# Design review: a minibinder against Coenzyme PQQ synthesis protein B

The binder covered a mostly β-stranded surface of Coenzyme PQQ synthesis protein B from Gammaproteobacteria, comprising two strand edges, the largely hydrophobic side chains between them and the bordering loops. All structures and binding effects here were computed, and none was measured.

Target sequence: MPLKSEAPPYSPHRHNTVPGDNVGIRVEDTRTGKNVFYAPGLGVVEDHVLEFMRNADVVLVDGTVWTDDEMSKEGISDKRAQEMGHINQSEEGGTISFLNSMERPRKILIHINNTNPILNEESAERQVLNNAGIELAYDGMDIEL

Starting binder, 63 residues: MLEVTVFSDGIITFLDDDDETVVIRSKDGRVRIEVSIDENGRMRVRILRNRDGENEEVFAEPN

Predicted complex (target, then binder):
Amino acid sequence: MPLKSEAPPYSPHRHNTVPGDNVGIRVEDTRTGKNVFYAPGLGVVEDHVLEFMRNADVVLVDGTVWTDDEMSKEGISDKRAQEMGHINQSEEGGTISFLNSMERPRKILIHINNTNPILNEESAERQVLNNAGIELAYDGMDIEL
Amino acid sequence: MLEVTVFSDGIITFLDDDDETVVIRSKDGRVRIEVSIDENGRMRVRILRNRDGENEEVFAEPN
Repeated sequence: MPLKSEAPPYSPHRHNTVPGDNVGIRVEDTRTGKNVFYAPGLGVVEDHVLEFMRNADVVLVDGTVWTDDEMSKEGISDKRAQEMGHINQSEEGGTISFLNSMERPRKILIHINNTNPILNEESAERQVLNNAGIELAYDGMDIEL
Repeated sequence: MLEVTVFSDGIITFLDDDDETVVIRSKDGRVRIEVSIDENGRMRVRILRNRDGENEEVFAEPN
């Protein structure tokens, strides 16, 4: 079933502003069907969103925190990540769990908070991602589909 | 031709220079994602740190 939400159709040079905290954007080459799905802030993962990820060739997924209480443990915020609209990576039902269920897409975490241990290439947490085939976005990353 | 579908109530800056390029800026303005069809007809995705505002390079570490 197709999703019904779309950006306002003003012009090819338009600047769209849509209020809210959750976003998913699919960009598809209509000639080949190749597509990328970008989800920078997922608070709740709905089944139709998961289905778009499964059918994407590349997913760019919210990589803000490793655990839900990461920022409160660091004394930066007394809010949990989910309260701020971000699913954590490592806990039950988190990002690694649902990405591991998918075979088609190349999986890339984006928007990584500086408290997140995955930024350390030698951390155990980074090794979990490496073993799962999940990559981290970096400045200048260039992906050919 | 690139087709964009948005599933969001978020703030998104969308720039489309022509039918072959889509530019997405993250909500906080720090990340730019460029999706394009190259001269060989292949789809490309580039992830870039957004440097349009010089002051944006200084901040954004939570600690």

Every edit was to the binder, and each mutant was made from and compared with the running best.

## 1. Val31Glu and Asp52Pro

The predicted binding outlook for Val31Glu with Asp52Pro was positive. In strand 4, valine had only rested against target His111, whereas glutamate also hydrogen-bonded to its backbone and to target Tyr38. The loop proline reached target Leu119, where aspartate had lacked a steady partner. The pose shifted, either edit could have helped, and both were carried forward.

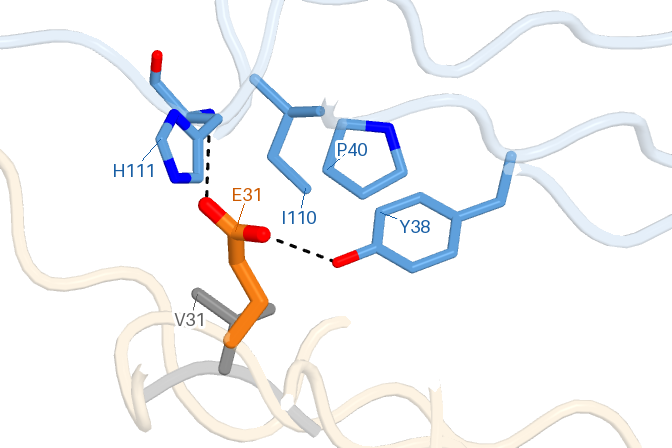
Val31Glu, with the old side chain gray, the new one orange and target Tyr38, Pro40, Ile110 and His111 blue. Here and below, any dashes link polar atoms that lie close in one sampled model; the text counts only contacts that most of the models share.

## 2. Glu3Ser, Glu31Tyr and Ala60Trp

Modelled binding with Glu3Ser, Glu31Tyr and Ala60Trp worsened. Serine kept strand 1 paired with target Glu28 and removed a like-charge contact, while tryptophan found no steady partner. Tyrosine lost the hydrogen bonds to target Tyr38 and His111, perhaps outweighing any charge relief. The running best stood.

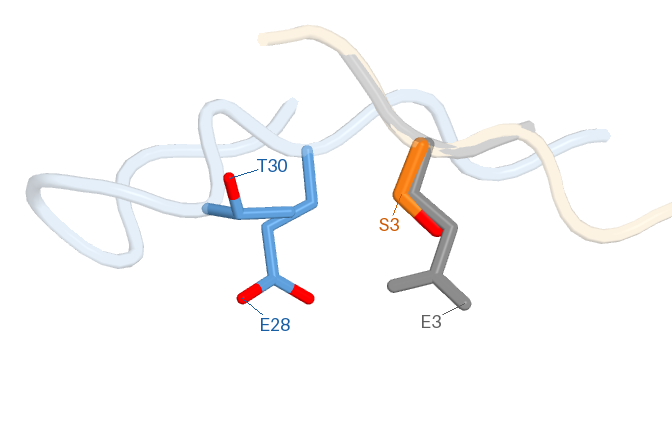
Glu3Ser beside target Glu28 and Thr30.

## 3. Glu31Ile, Asn50Phe and Pro52Asp

For Glu31Ile, Asn50Phe and Pro52Asp, the predicted outcome was a loss of affinity. Isoleucine retained packing against target Ile110 and His111 without the hydrogen bonds. The edited loop released target Ala137, Asp139 and Leu119. Lost polar bonds may have contributed, and nothing was kept.

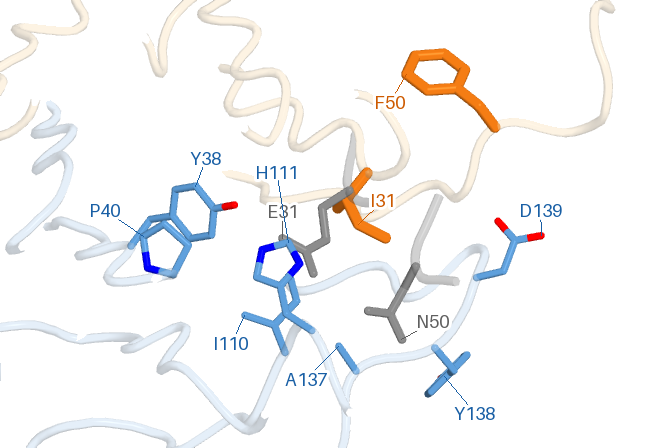
Glu31Ile and Asn50Phe near target Tyr38, His111, Ala137 and Asp139.

## 4. Leu2Glu and Met43Tyr

Leu2Glu with Met43Tyr greatly weakened the predicted interaction and was dropped. Both original side chains had lain against target Val27, where a charge or a bulky ring may fit poorly. The mutant could not be placed reliably, leaving its contacts unknown.

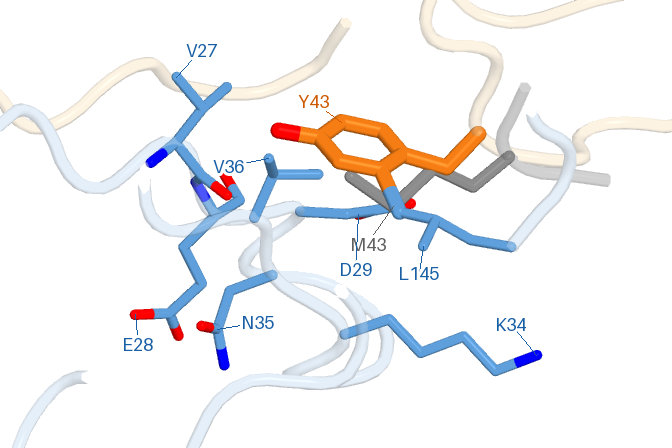
Met43Tyr with target Val27, Lys34, Asn35 and Leu145.

## 5. Glu31Asp, Arg46His and Glu56Phe

The computed effect of Glu31Asp, Arg46His and Glu56Phe on binding was favorable. In a shifted pose, previously unengaged binder position 56 in strand 6 met target Val23, Tyr38 and Pro40, a patch suited to a nonpolar ring. Aspartate hydrogen-bonded only to target His111, and histidine exchanged a salt bridge with target Asp142 for contact with Gly140. The ring plausibly drove the gain, though it was not tested alone. All three edits were carried forward.

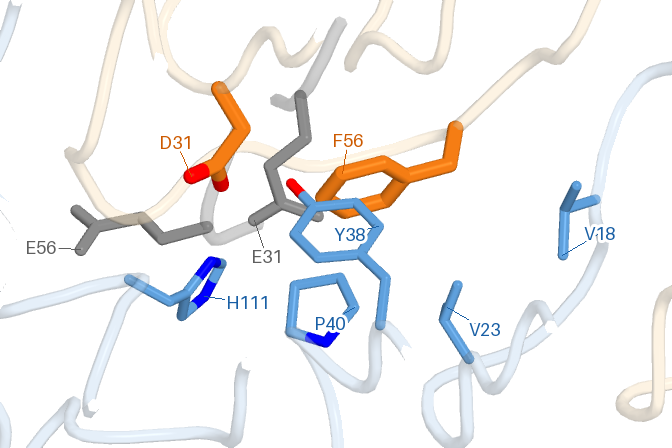
Glu56Phe and Glu31Asp near target Val23, Tyr38, Pro40 and His111, with the old binder laid onto the new pose.

## 6. His46Arg and Phe56Tyr

The predicted outlook for His46Arg with Phe56Tyr was strongly negative. Arginine returned to target Asp142, but tyrosine left the hydrophobic patch and merely grazed target Asn114 as the pose moved. Its hydroxyl may have been hard to bury. Neither edit was kept.

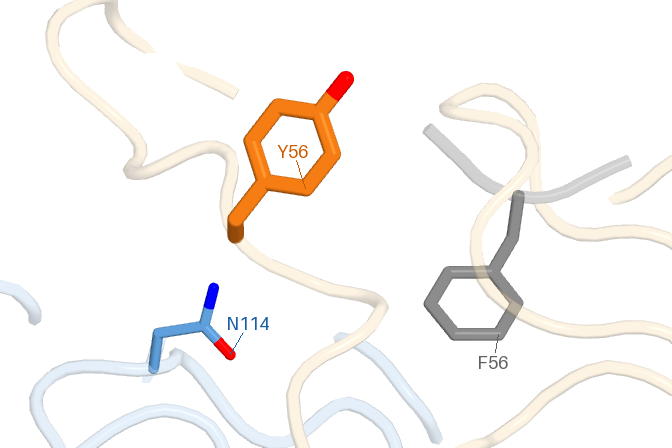
Phe56Tyr near target Asn114, with the old binder laid onto the new pose.

## 7. Leu48Val and Asn50Ala

Predicted binding with Leu48Val and Asn50Ala worsened. Binder position 48 remained peripheral. Alanine preserved loop packing but lost asparagine's hydrogen bonds to the backbone of target His111 and Ala137, the likelier cost. The running best stood.

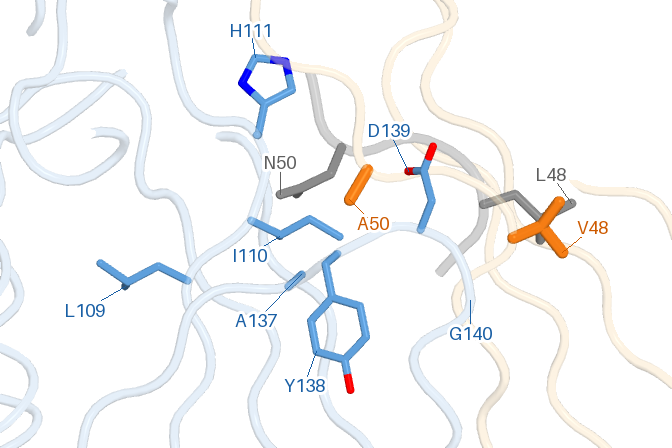
Asn50Ala and Leu48Val near target His111, Ala137, Asp139 and Gly140.

## 8. Phe7Met and Asp9Glu

For Phe7Met with Asp9Glu, the prediction was a large loss of affinity. Methionine still reached target Phe37 and Phe52 from strand 1, while the loop glutamate only brushed target Val23. Aromatic packing may matter here, although the local contacts hardly explained so large a drop. Both edits were discarded.

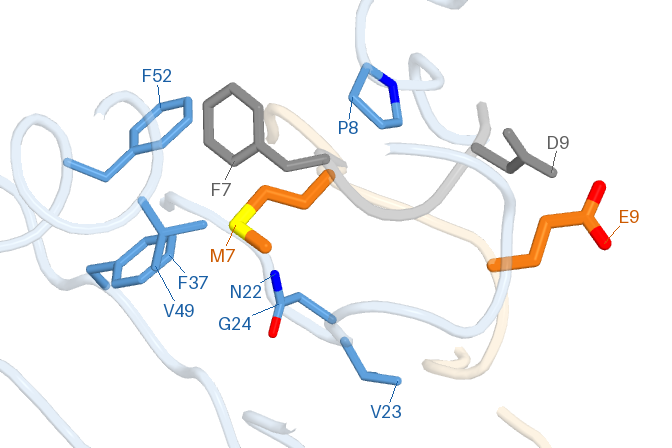
Phe7Met and Asp9Glu near target Val23, Phe37 and Phe52.

## 9. Ile12Ala and Arg49Lys

Ile12Ala with Arg49Lys sharply weakened the modelled interaction and was set aside. Both original residues had been marginal to the interface. Alanine now met target Tyr10, and lysine, like arginine, skimmed target Asp139. These contacts did not explain the loss, though the shifted pose pulled binder Pro52 off target His111 and Ile112.

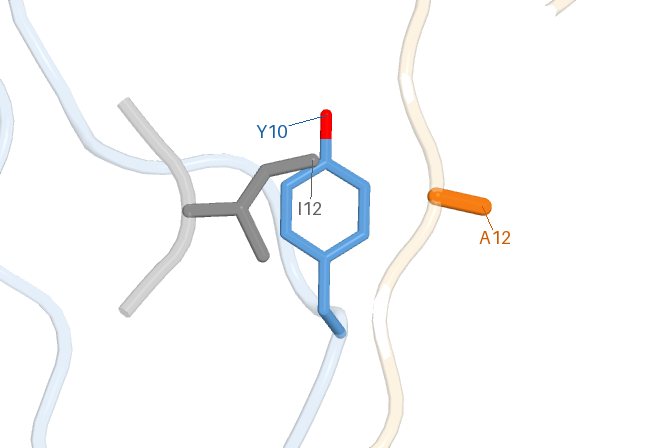
Ile12Ala beside target Tyr10, with the old binder laid onto the new pose.

## 10. Glu3Tyr, Asp31Phe and Gly53Ser

The predicted effect of Glu3Tyr, Asp31Phe and Gly53Ser was detrimental. Tyrosine maintained backbone pairing with target Glu28, and the loop serine stayed peripheral. Phenylalanine replaced a hydrogen bond to target His111 with packing, again suggesting that this site preferred an acceptor. Nothing was kept.

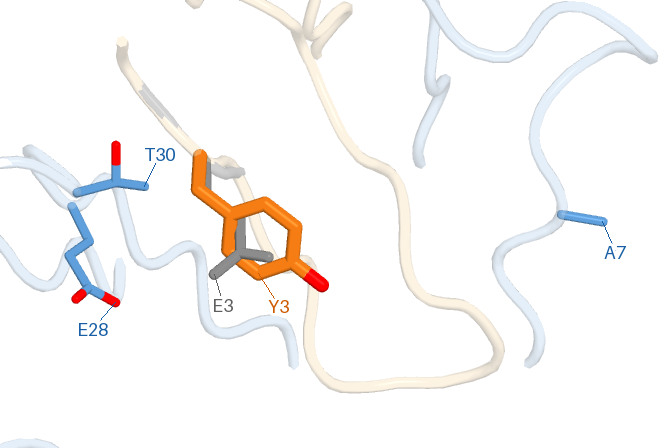
Glu3Tyr beside target Ala7, Glu28 and Thr30.

## 11. Val4Phe, Ser8Gln and Asp31Arg

The computed outlook for Val4Phe, Ser8Gln and Asp31Arg was strongly negative. Phenylalanine touched target Val27 as valine had, and glutamine made little contact. Arginine lay against target His111 without aspartate's hydrogen bond, and binder Phe56 lost target Tyr38. Charge reversal or added bulk may have displaced the binder. The running best stood.

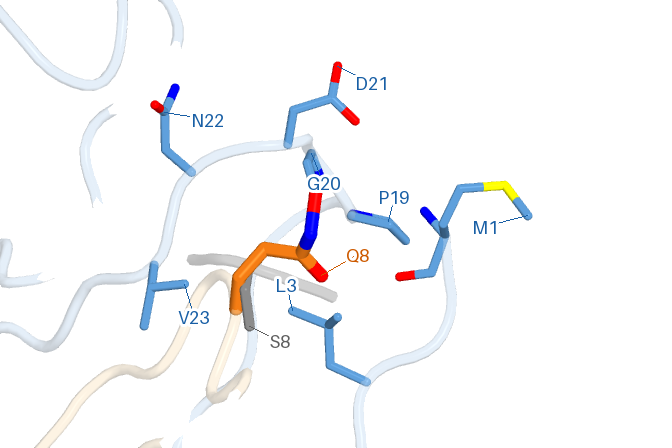
Ser8Gln near target Pro19, Asn22 and Val23.

## 12. Ile12Trp and Arg44Ile

Modelled binding with Ile12Trp and Arg44Ile worsened greatly. Tryptophan reached from strand 2 to target Phe37, His48 and Phe52, but isoleucine removed strand 5 salt bridges to target Asp142 and Glu144. The new packing apparently could not offset those losses or the altered pose, and both edits were dropped.

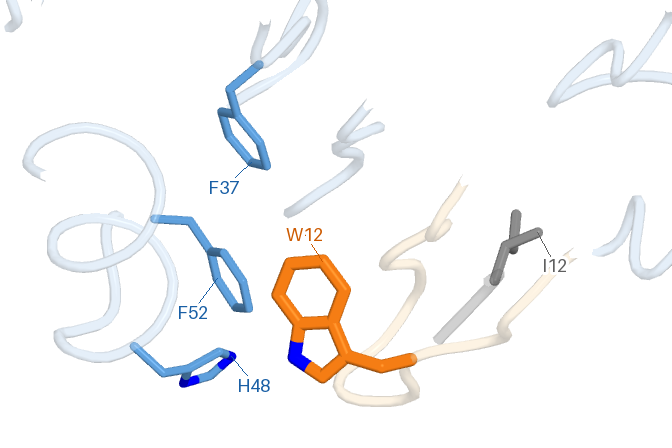
Ile12Trp near target Phe37, His48 and Phe52, with the old binder laid onto the new pose.

## 13. Asp16Val, Asp31Glu and His46Arg

For Asp16Val, Asp31Glu and His46Arg, the predicted outcome was a gain of affinity. The longer glutamate hydrogen-bonded to both target Tyr38 and His111, where aspartate had bonded only to the histidine. Binder position 16 had no steady contact before or after, and arginine left target Gly140 to brush Met141 and Asp142. Glutamate's reach offered a plausible, unisolated explanation. This mutant became the running best.

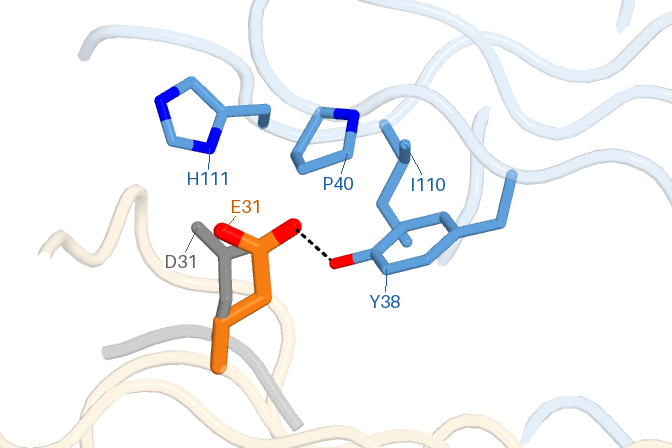
Asp31Glu with target Tyr38, Pro40, Ile110 and His111.

## 14. Phe14Tyr and Ile33Val

Phe14Tyr with Ile33Val left the predicted interaction about the same. Tyrosine gained contact with target Arg14, while valine in strand 4 kept target Tyr38 and traded Ile110 for Leu60. These conservative edits seemed tolerated together but were not adopted.

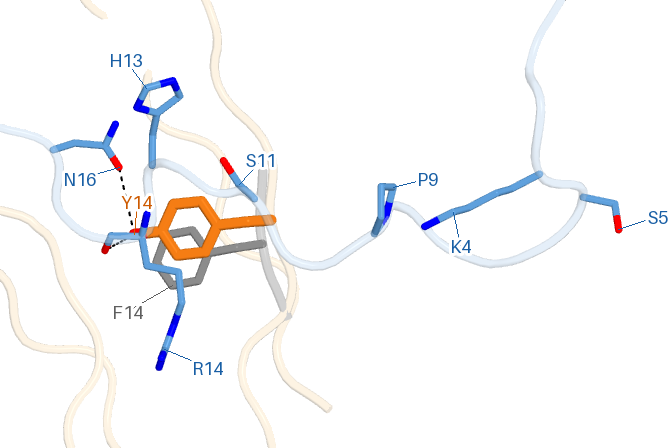
Phe14Tyr near target His13, Arg14 and Asn16.

## 15. Leu2Lys, Glu31Leu and Leu48Ala

The modelled effect of Leu2Lys, Glu31Leu and Leu48Ala was severely detrimental. Lysine lost leucine's packing against target Val27 and Asp29, and the binder's N-terminus unpaired from target Glu28 and Thr30. Binder Leu31 offered packing without hydrogen bonds, while alanine stayed marginal. Two anchors probably suffered at once, and nothing was kept.

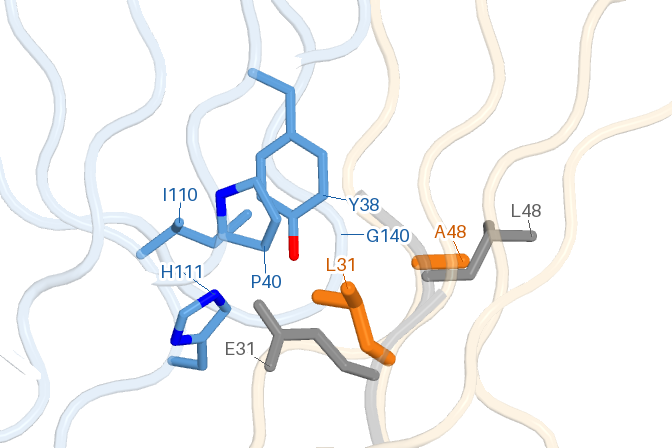
Glu31Leu and Leu48Ala near target Tyr38, Ile110, His111 and Gly140.

## 16. Glu31Ile, Pro52Asp and Asn55Glu

The predicted outlook for Glu31Ile, Pro52Asp and Asn55Glu was negative. Isoleucine gave up the hydrogen bonds to target Tyr38 and His111. In the loop, aspartate lost proline's packing against target His111 and Ile112, and glutamate met target Pro19 but lacked the backbone bond to Gly20. Any of these could have mattered, and the running best stood.

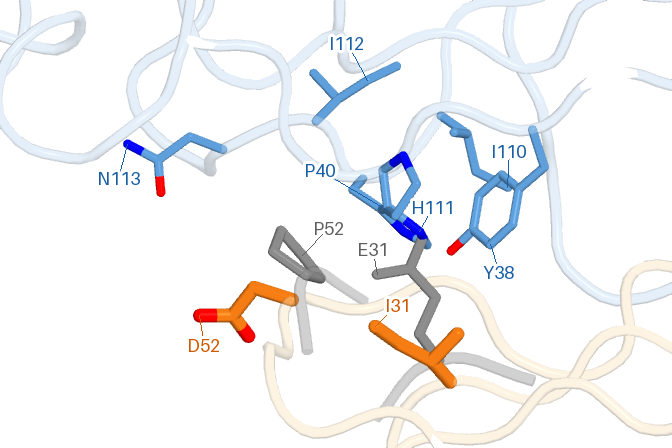
Glu31Ile and Pro52Asp near target Tyr38, His111 and Ile112.

## What this target wants from a binder

Mutant 13 was the overall best, with far better predicted binding than the start. Its net edits were Asp16Val, Val31Glu, Asp52Pro and Glu56Phe.

Final binder: MLEVTVFSDGIITFLVDDDETVVIRSKDGRERIEVSIDENGRMRVRILRNRPGENFEVFAEPN

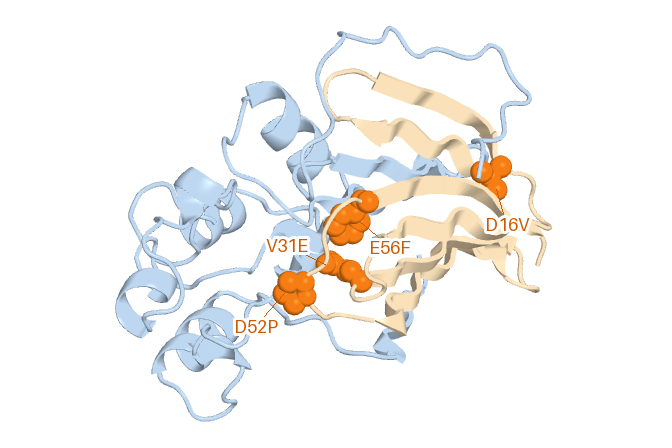
The final complex, with the target pale blue, the binder pale orange and side chains that differ from the start as orange spheres.

The predictions favored backbone pairing at both target edges, with binder strand 1 along target Gly24 to Glu28 and strand 5 along target Gly140 to Leu145. Nonpolar binder Leu2, Met43, Val45 and Ile47 supported those seams. Phenylalanine was favored at binder position 7, against target Phe37 and Phe52, and at position 56, against target Val23, Tyr38 and Pro40.

They also favored a carboxylate at binder position 31, probably best a glutamate reaching target Tyr38 and His111. Binder Asn50 supplied loop hydrogen bonds, Pro52 supplied compact packing, and positively charged Arg44 faced target Asp142.

The predictions disfavored mutants with a charge at binder position 2, a hydrophobic, aromatic or basic residue at 31, methionine at 7, tyrosine at 43 or 56, or a much smaller or larger residue at 12. Because edits always came in groups, each single-position preference remains an inference.